# A minibinder interface on a THUMP domain-containing protein

The starting design is a 65-residue minibinder that sits against the strands and adjoining loops of a THUMP domain-containing protein from Nitrososphaerota. The target sequence may represent a single domain of that protein.

Target: MNSGRKEKDLSKKLISLDLDEGIRIEHQSQPKKLFINRNACGNFVAQLIDKEKNQNSEINNIQYFSSDVEVLEYVKSRFNKNFSISLY

Starting design: GLPRFRVDNVLYDPKKGTWYAVYYVDGDPEPRVAYLDDPDQDKMTHRQLVALGKREARAVLAAAQ

Computed backbone of the complex, before any changes:
Amino acid sequence: MNSGRKEKDLSKKLISLDLDEGIRIEHQSQPKKLFINRNACGNFVAQLIDKEKNQNSEINNIQYFSSDVEVLEYVKSRFNKNFSISLY
Amino acid sequence: GLPRFRVDNVLYDPKKGTWYAVYYVDGDPEPRVAYLDDPDQDKMTHRQLVALGKREARAVLAAAQ
Repeated sequence: MNSGRKEKDLSKKLISLDLDEGIRIEHQSQPKKLFINRNACGNFVAQLIDKEKNQNSEINNIQYFSSDVEVLEYVKSRFNKNFSISLY
Repeated sequence: GLPRFRVDNVLYDPKKGTWYAVYYVDGDPEPRVAYLDDPDQDKMTHRQLVALGKREARAVLAAAQ
């Protein structure tokens, strides 16, 4: 698989993301996932769910972004290249 | 009738394992929540979740009259 194809695929999905659509990002080996959708104002909403034993608590972080580029960088920083993409 | 409201988004509650709508009533800046009570939530698209959220918020507001 081309090393940049997954990133390009996510970028395309983010750019074309309608108000009625959501993207689910799941880490391939950790109990970490991200729901990406748009709120009524049209901002990207990224909800990170992460349950790591060494932290004793479930992380539920909600971040707001105005651009697809910011969302892509957020996904890369939290998941690097270890994720799968699906629609919901 | 019922006060005017708008659903801002539908988000996931990992502790309950269910989705909830965040909505605002006209004239009130405080966000409100309405939990979705449909056993098929895990099979819903975002569009369906938002639609269900609108219905649940309406039911909550109707019950408060």

The binder's first strand runs past target Ala40, Asn39, Asn37 and Phe35, and the following loop reaches target Ile49. Its second strand meets target Phe35 and Tyr88, while its first helix lies against target Asp20, Glu21 and Tyr88. All structures and binding changes described here are computational predictions, not observations. Each mutant is made from, and compared with, the best design so far, called the working design.

## The first strand and the helix

In N9A/L11S/H46I, binder Asn9 originally hydrogen-bonds to target Asn37, Leu11 grazes target Val45, Gln47 and Ile62, and His46 lies among target Asp20, Glu21, Asn37 and Tyr88. Think of this mutant as a large downgrade to predicted binding. It cannot be placed reliably on the target, and no single substitution can be blamed.

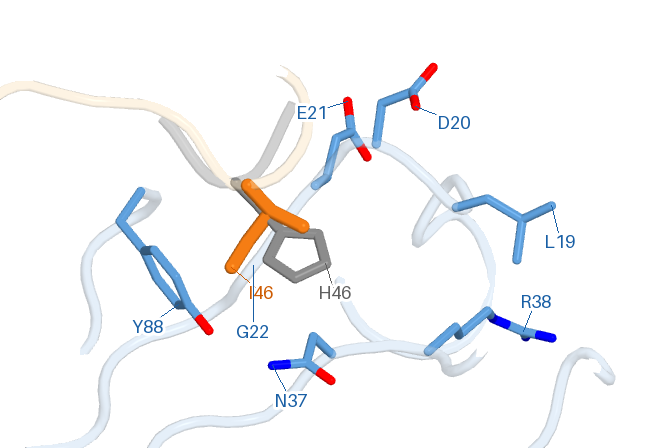
H46I, overlaid on the earlier pose near target Asp20, Glu21, Asn37 and Tyr88, with the old side chain gray, the new one orange and target residues blue. Only one of the repeated predictions is pictured each time, with dashes for its possible hydrogen bonds; some don't hold up in repeat predictions, and the text doesn't count them.

N9P/Y12Q/R47E changes Asn9 along with Tyr12, which rests on target Phe35, and Arg47, which forms a salt bridge with target Asp20. The mutant is predicted to bind far less strongly than the working design, with no dependable placement. Proline may disrupt the strand, and glutamate may repel the aspartate.

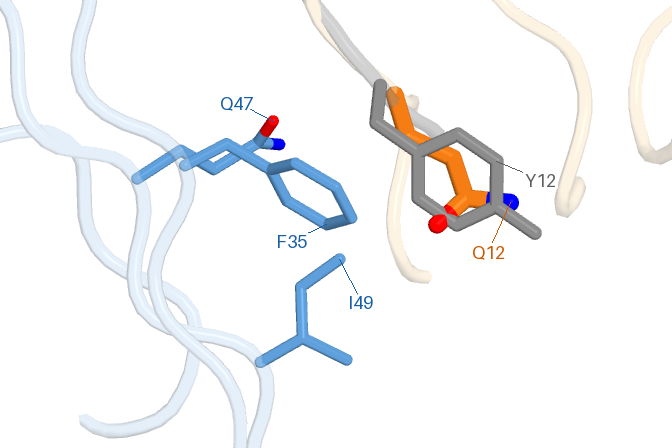
Y12Q beside target Phe35, Gln47 and Ile49.

L49I alters a helix leucine that leans on target Tyr88. Following this substitution, predicted binding is reduced. Ile49 makes no persistent contact, and binder His46 shifts its packing from target Asp20 to Gly22. Branching closer to the backbone probably leaves isoleucine less able to reach the tyrosine.

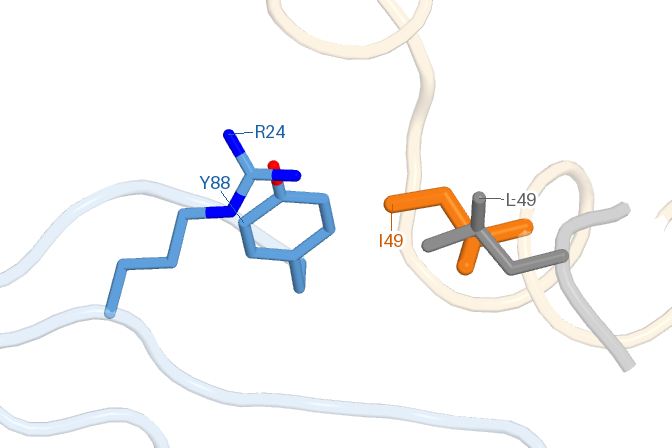
L49I near target Arg24 and Tyr88.

N9R/L11F enlarges the strand residues facing target Asn37 and Val45, respectively. The pair amounts to a large downgrade in modelled binding. Crowding is plausible, but the complex is too uncertain to show it.

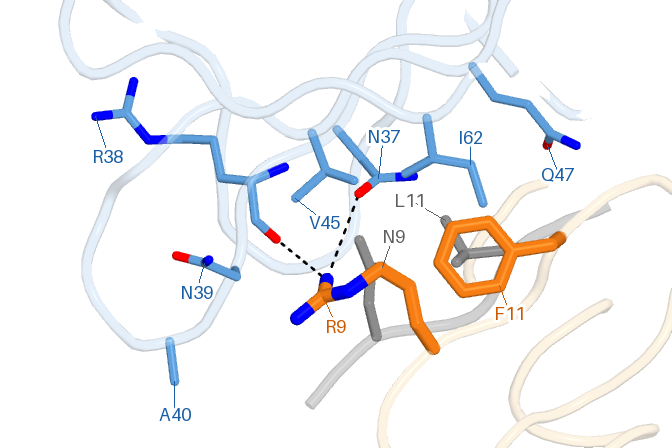
N9R/L11F opposite target Asn37, Asn39, Val45 and Ile62.

D8N/L11M/L49S replaces Asp8, whose backbone hydrogen-bonds to that of target Ala40, the lightly engaged Leu11, and Leu49 beside target Tyr88. This mutant is expected to bind far less strongly. No reliable arrangement emerges, although serine may be too short to cover the tyrosine.

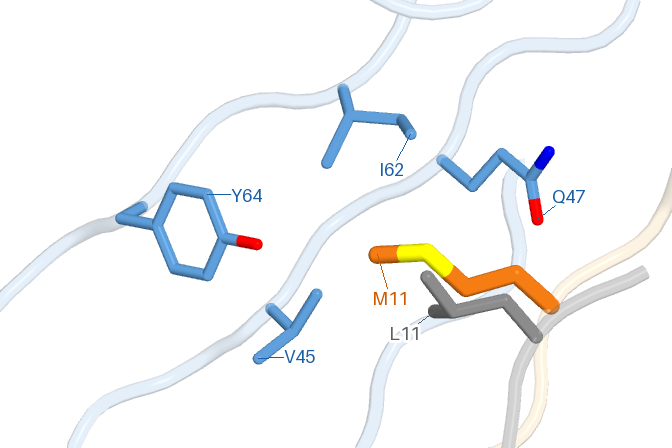
L11M near target Val45, Gln47, Ile62 and Tyr64.

D8E/R47L changes the binder's partners for target Ala40 and Asp20. Following these substitutions, computed binding is greatly reduced. The binder's position is unresolved, but leucine may be a poor neighbour for the acidic loop.

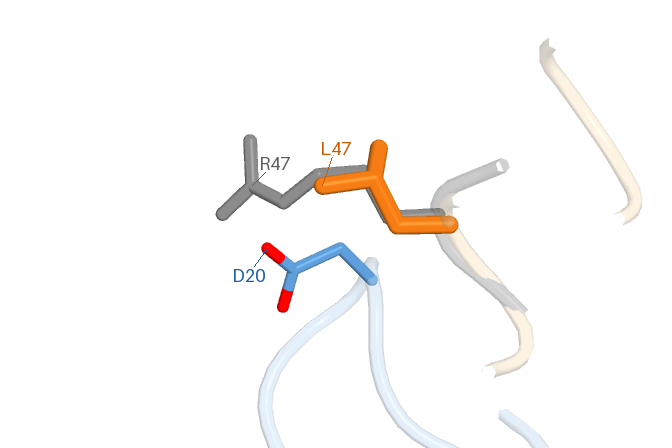
R47L beside target Asp20.

D8E/R47K/L49K alters the same positions plus the leucine on target Tyr88. Think of it as roughly neutral for predicted binding; it is not carried forward. Lys47 keeps its packing and backbone hydrogen bond with target Asp20, without the salt bridge. Glu8 and Lys49 make only glancing contacts, and Asn9 loses its packing against target Asn39. These losses do not explain the tolerance, which suggests that D8E alone does not account for the preceding result.

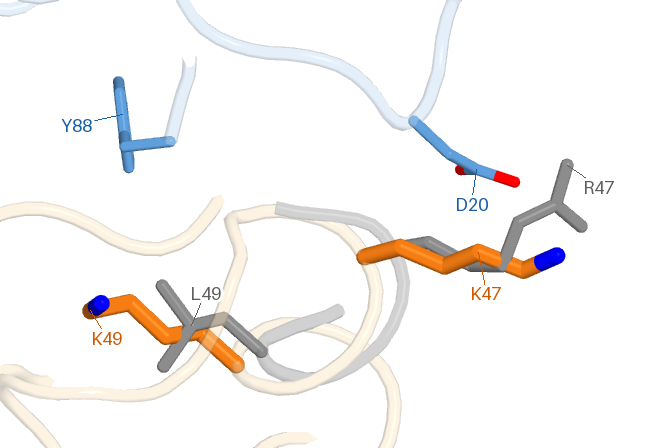
R47K/L49K with target Asp20 and Tyr88.

## The proline loop and the contacts on either side

P14H replaces a loop proline nestled against target Ile49, Glu58 and Asn60. In the prediction, the mutant seems to bind less strongly than the working design, and its placement is uncertain. Proline's compact, rigid ring may both fit this patch and shape the loop.

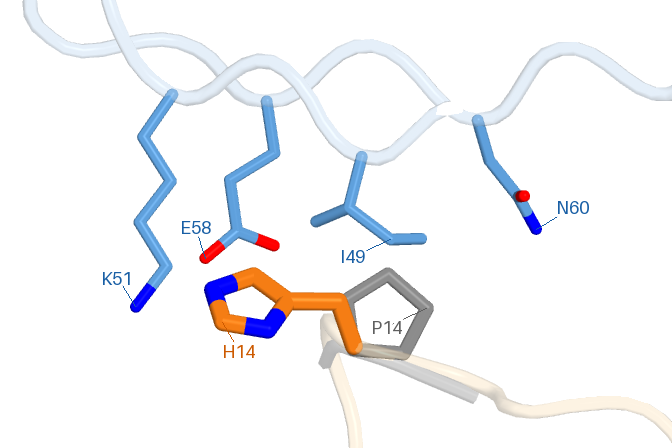
P14H near target Ile49, Glu58 and Asn60.

D8A/R47F removes the charged side chains next to target Ala40 and Asp20. Following this change, predicted binding falls sharply. No trustworthy contacts are available, though neither new side chain can hydrogen-bond to these loops, which may matter.

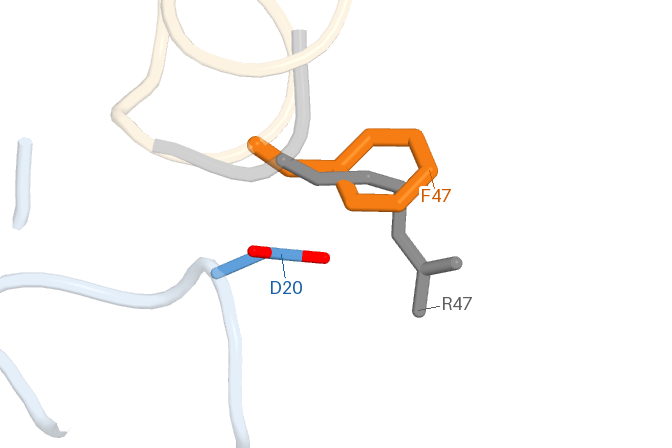
R47F beside target Asp20.

D8T/N9K/L11K rewrites the strand where it passes target Ala40, Asn37 and Val45. The computed result is a large downgrade, without a well-defined complex. Long, charged lysines may suit this uncharged stretch poorly.

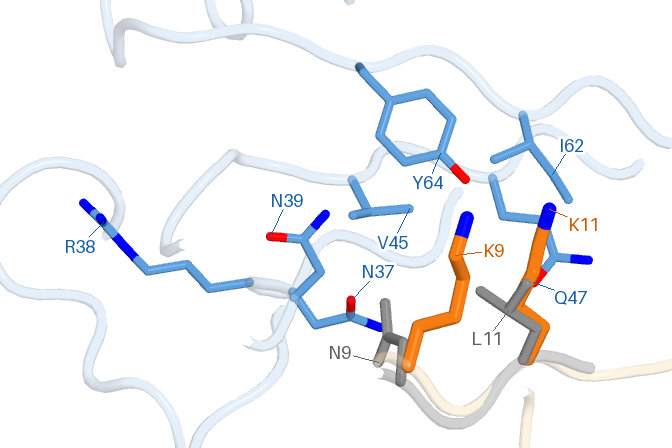
N9K/L11K, overlaid on the earlier pose near target Asn37, Asn39, Val45 and Ile62.

N9T/Y12N replaces the asparagine bonded to target Asn37 and the tyrosine on target Phe35. The mutant is predicted to bind more strongly and becomes the working design. Thr9 keeps the hydrogen bond and adds target Val45, while Asn12 retains its predecessor's contacts and adds target Ile49. Binder Asp8 gains a hydrogen bond to target Asn39, and Leu11 settles against target Ile62. Threonine's preference for strands may help, although neither substitution is tested alone.

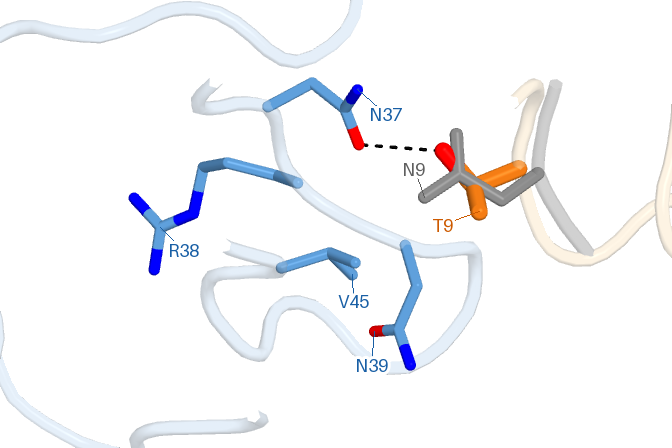
N9T facing target Asn37, Asn39 and Val45.

P14K/H46F replaces the proline against target Ile49 and Asn60 and the histidine between the target's acidic loop and Tyr88. Following these substitutions, modelled binding is greatly reduced, with no reliable geometry. Losing proline may again be costly, and phenylalanine offers the polar site no side-chain hydrogen bonds.

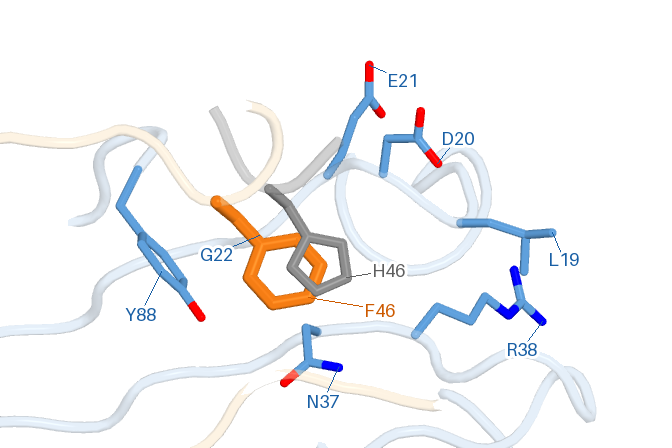
H46F among target Asp20, Glu21, Asn37 and Tyr88.

## The rim near target Ala40 and Asp20

R6Y/N12Y/R47Y replaces Arg6 on target Ala40, Asn12 on target Phe35 and Ile49, and Arg47, salt-bridged to target Asp20. Think of it as a predicted upgrade; all three substitutions are carried forward. Tyr6 and the restored Tyr12 keep those contacts, while Tyr47 lies against target Asp20 with a backbone hydrogen bond. The salt bridge and Asn12 thus appear dispensable, but the contacts do not reveal the source of the gain.

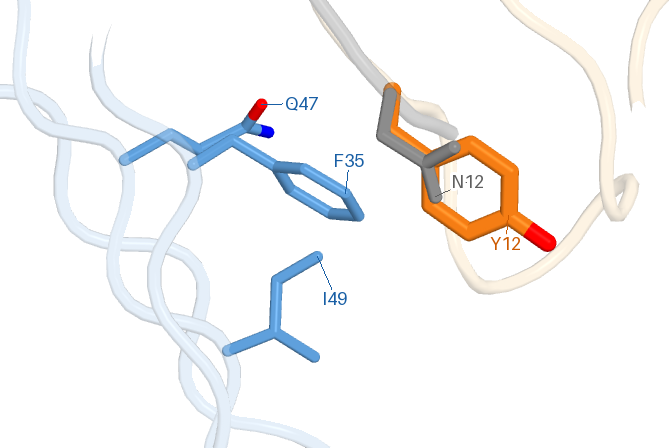
N12Y beside target Phe35, Gln47 and Ile49.

Y6W/K15L/M44I changes the tyrosine on target Ala40 and two loop residues, Lys15 and Met44, that brush target Glu58 and Tyr88, respectively. The mutant is expected to bind far less strongly. It has no dependable placement, and the modest earlier contacts do not explain so large a loss.

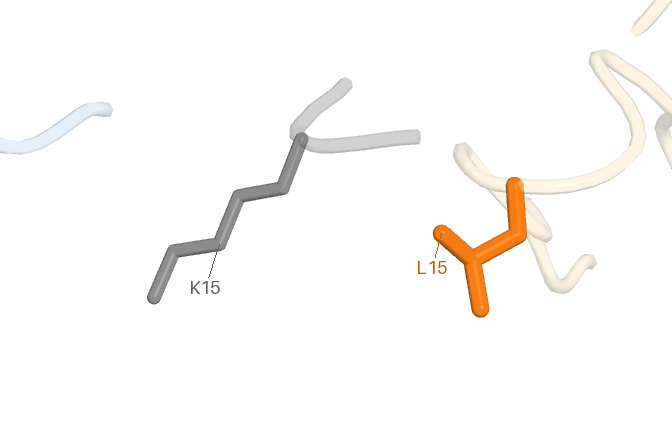
K15L, overlaid on the earlier pose, with no target residue close enough to draw.

Y6R/D8T/T18S alters Tyr6 on target Ala40, Asp8, now hydrogen-bonded to target Asn39 and Ala40, and Thr18, which has no lasting target contact. Following these substitutions, predicted binding drops steeply and the complex is unresolved. Since earlier working designs accommodate Arg6, losing the aspartate's hydrogen bonds is a plausible but unproven cause.

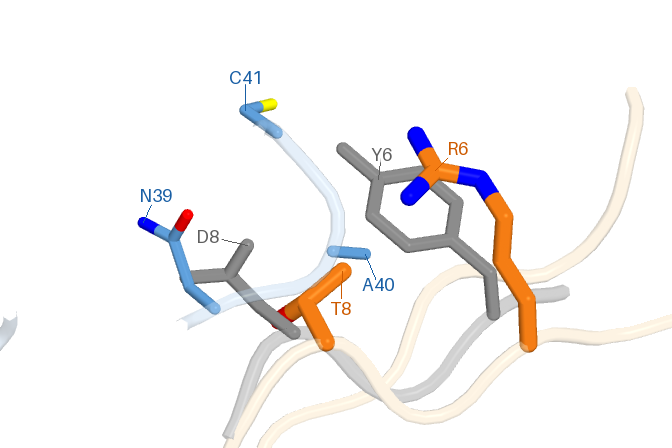
Y6R/D8T near target Asn39, Ala40 and Cys41.

## The surface around target Tyr88

W19V shrinks the second-strand tryptophan that spans target Phe35 and Tyr88. This is a large downgrade to computed binding. Val19 has no sustained contact with the target, and binder Tyr12 also loses target Phe35. The broad indole ring probably both covers the aromatic pair and supports Tyr12.

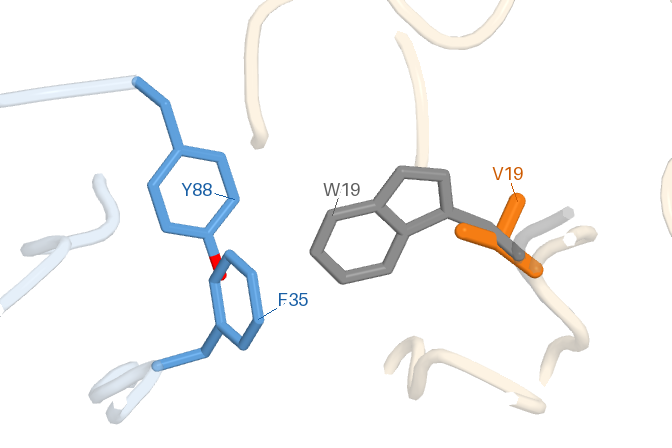
W19V with target Phe35 and Tyr88.

T9L/W19G/T45I replaces that tryptophan, Thr9 at target Asn37 and Asn39, and Thr45 against target Tyr88. The mutant is predicted to bind far less strongly, and its position is uncertain. Given W19V, removing the indole may be enough, and leucine also lacks threonine's hydrogen-bonding hydroxyl.

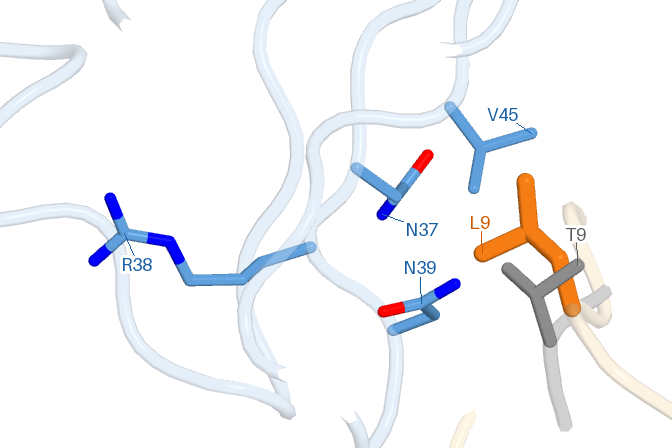
T9L facing target Asn37, Asn39 and Val45.

H46Q replaces the histidine that touches target Asp20, Glu21, Asn37 and Tyr88 and shares a backbone hydrogen bond with that tyrosine. Following this substitution, predicted binding is enhanced, and the mutant becomes the working design. Gln46 keeps the same contacts, so they do not explain the gain; a flexible amide may simply fit this polar site better.

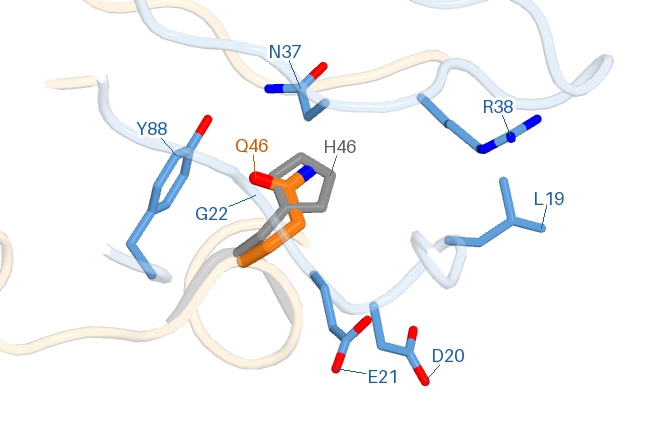
H46Q among target Asp20, Glu21, Asn37 and Tyr88.

## The whole interface

The best design overall carries R6Y/N9T/H46Q/R47Y, with position 12 returned to tyrosine. It is predicted to bind far better than the starting design, and its interface is modelled with confidence.

Final design: GLPRFYVDTVLYDPKKGTWYAVYYVDGDPEPRVAYLDDPDQDKMTQYQLVALGKREARAVLAAAQ

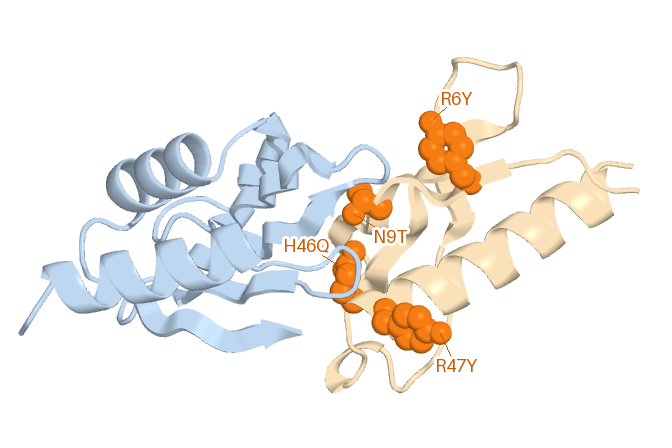
The final complex, with the target pale blue, the binder pale orange and side chains that differ from the start as orange spheres.

The predictions favor a binder whose first strand hydrogen-bonds to target Ala40, Asn37 and Gln47. Small polar side chains, Asp8 and Thr9, suit this strand, followed by Leu11 against target Ile62, Tyr12 against target Phe35 (asparagine is also accommodated) and a compact Pro14 in the loop. Single substitutions give the clearest support for that proline, a large aromatic Trp19 across target Phe35 and Tyr88, a polar Gln46, and leucine over isoleucine at position 49. Tyrosines at binder positions 6 and 47 are favored as part of a combined change, and target Asp20 does not appear to need a positive partner.

The predictions argue against shrinking Trp19 or replacing Pro14. Less firmly, because the evidence comes from combined substitutions, they also disfavor long or nonpolar residues at binder position 9, replacements for Leu11, hydrophobic residues at 46, and glutamate, leucine or phenylalanine at 47.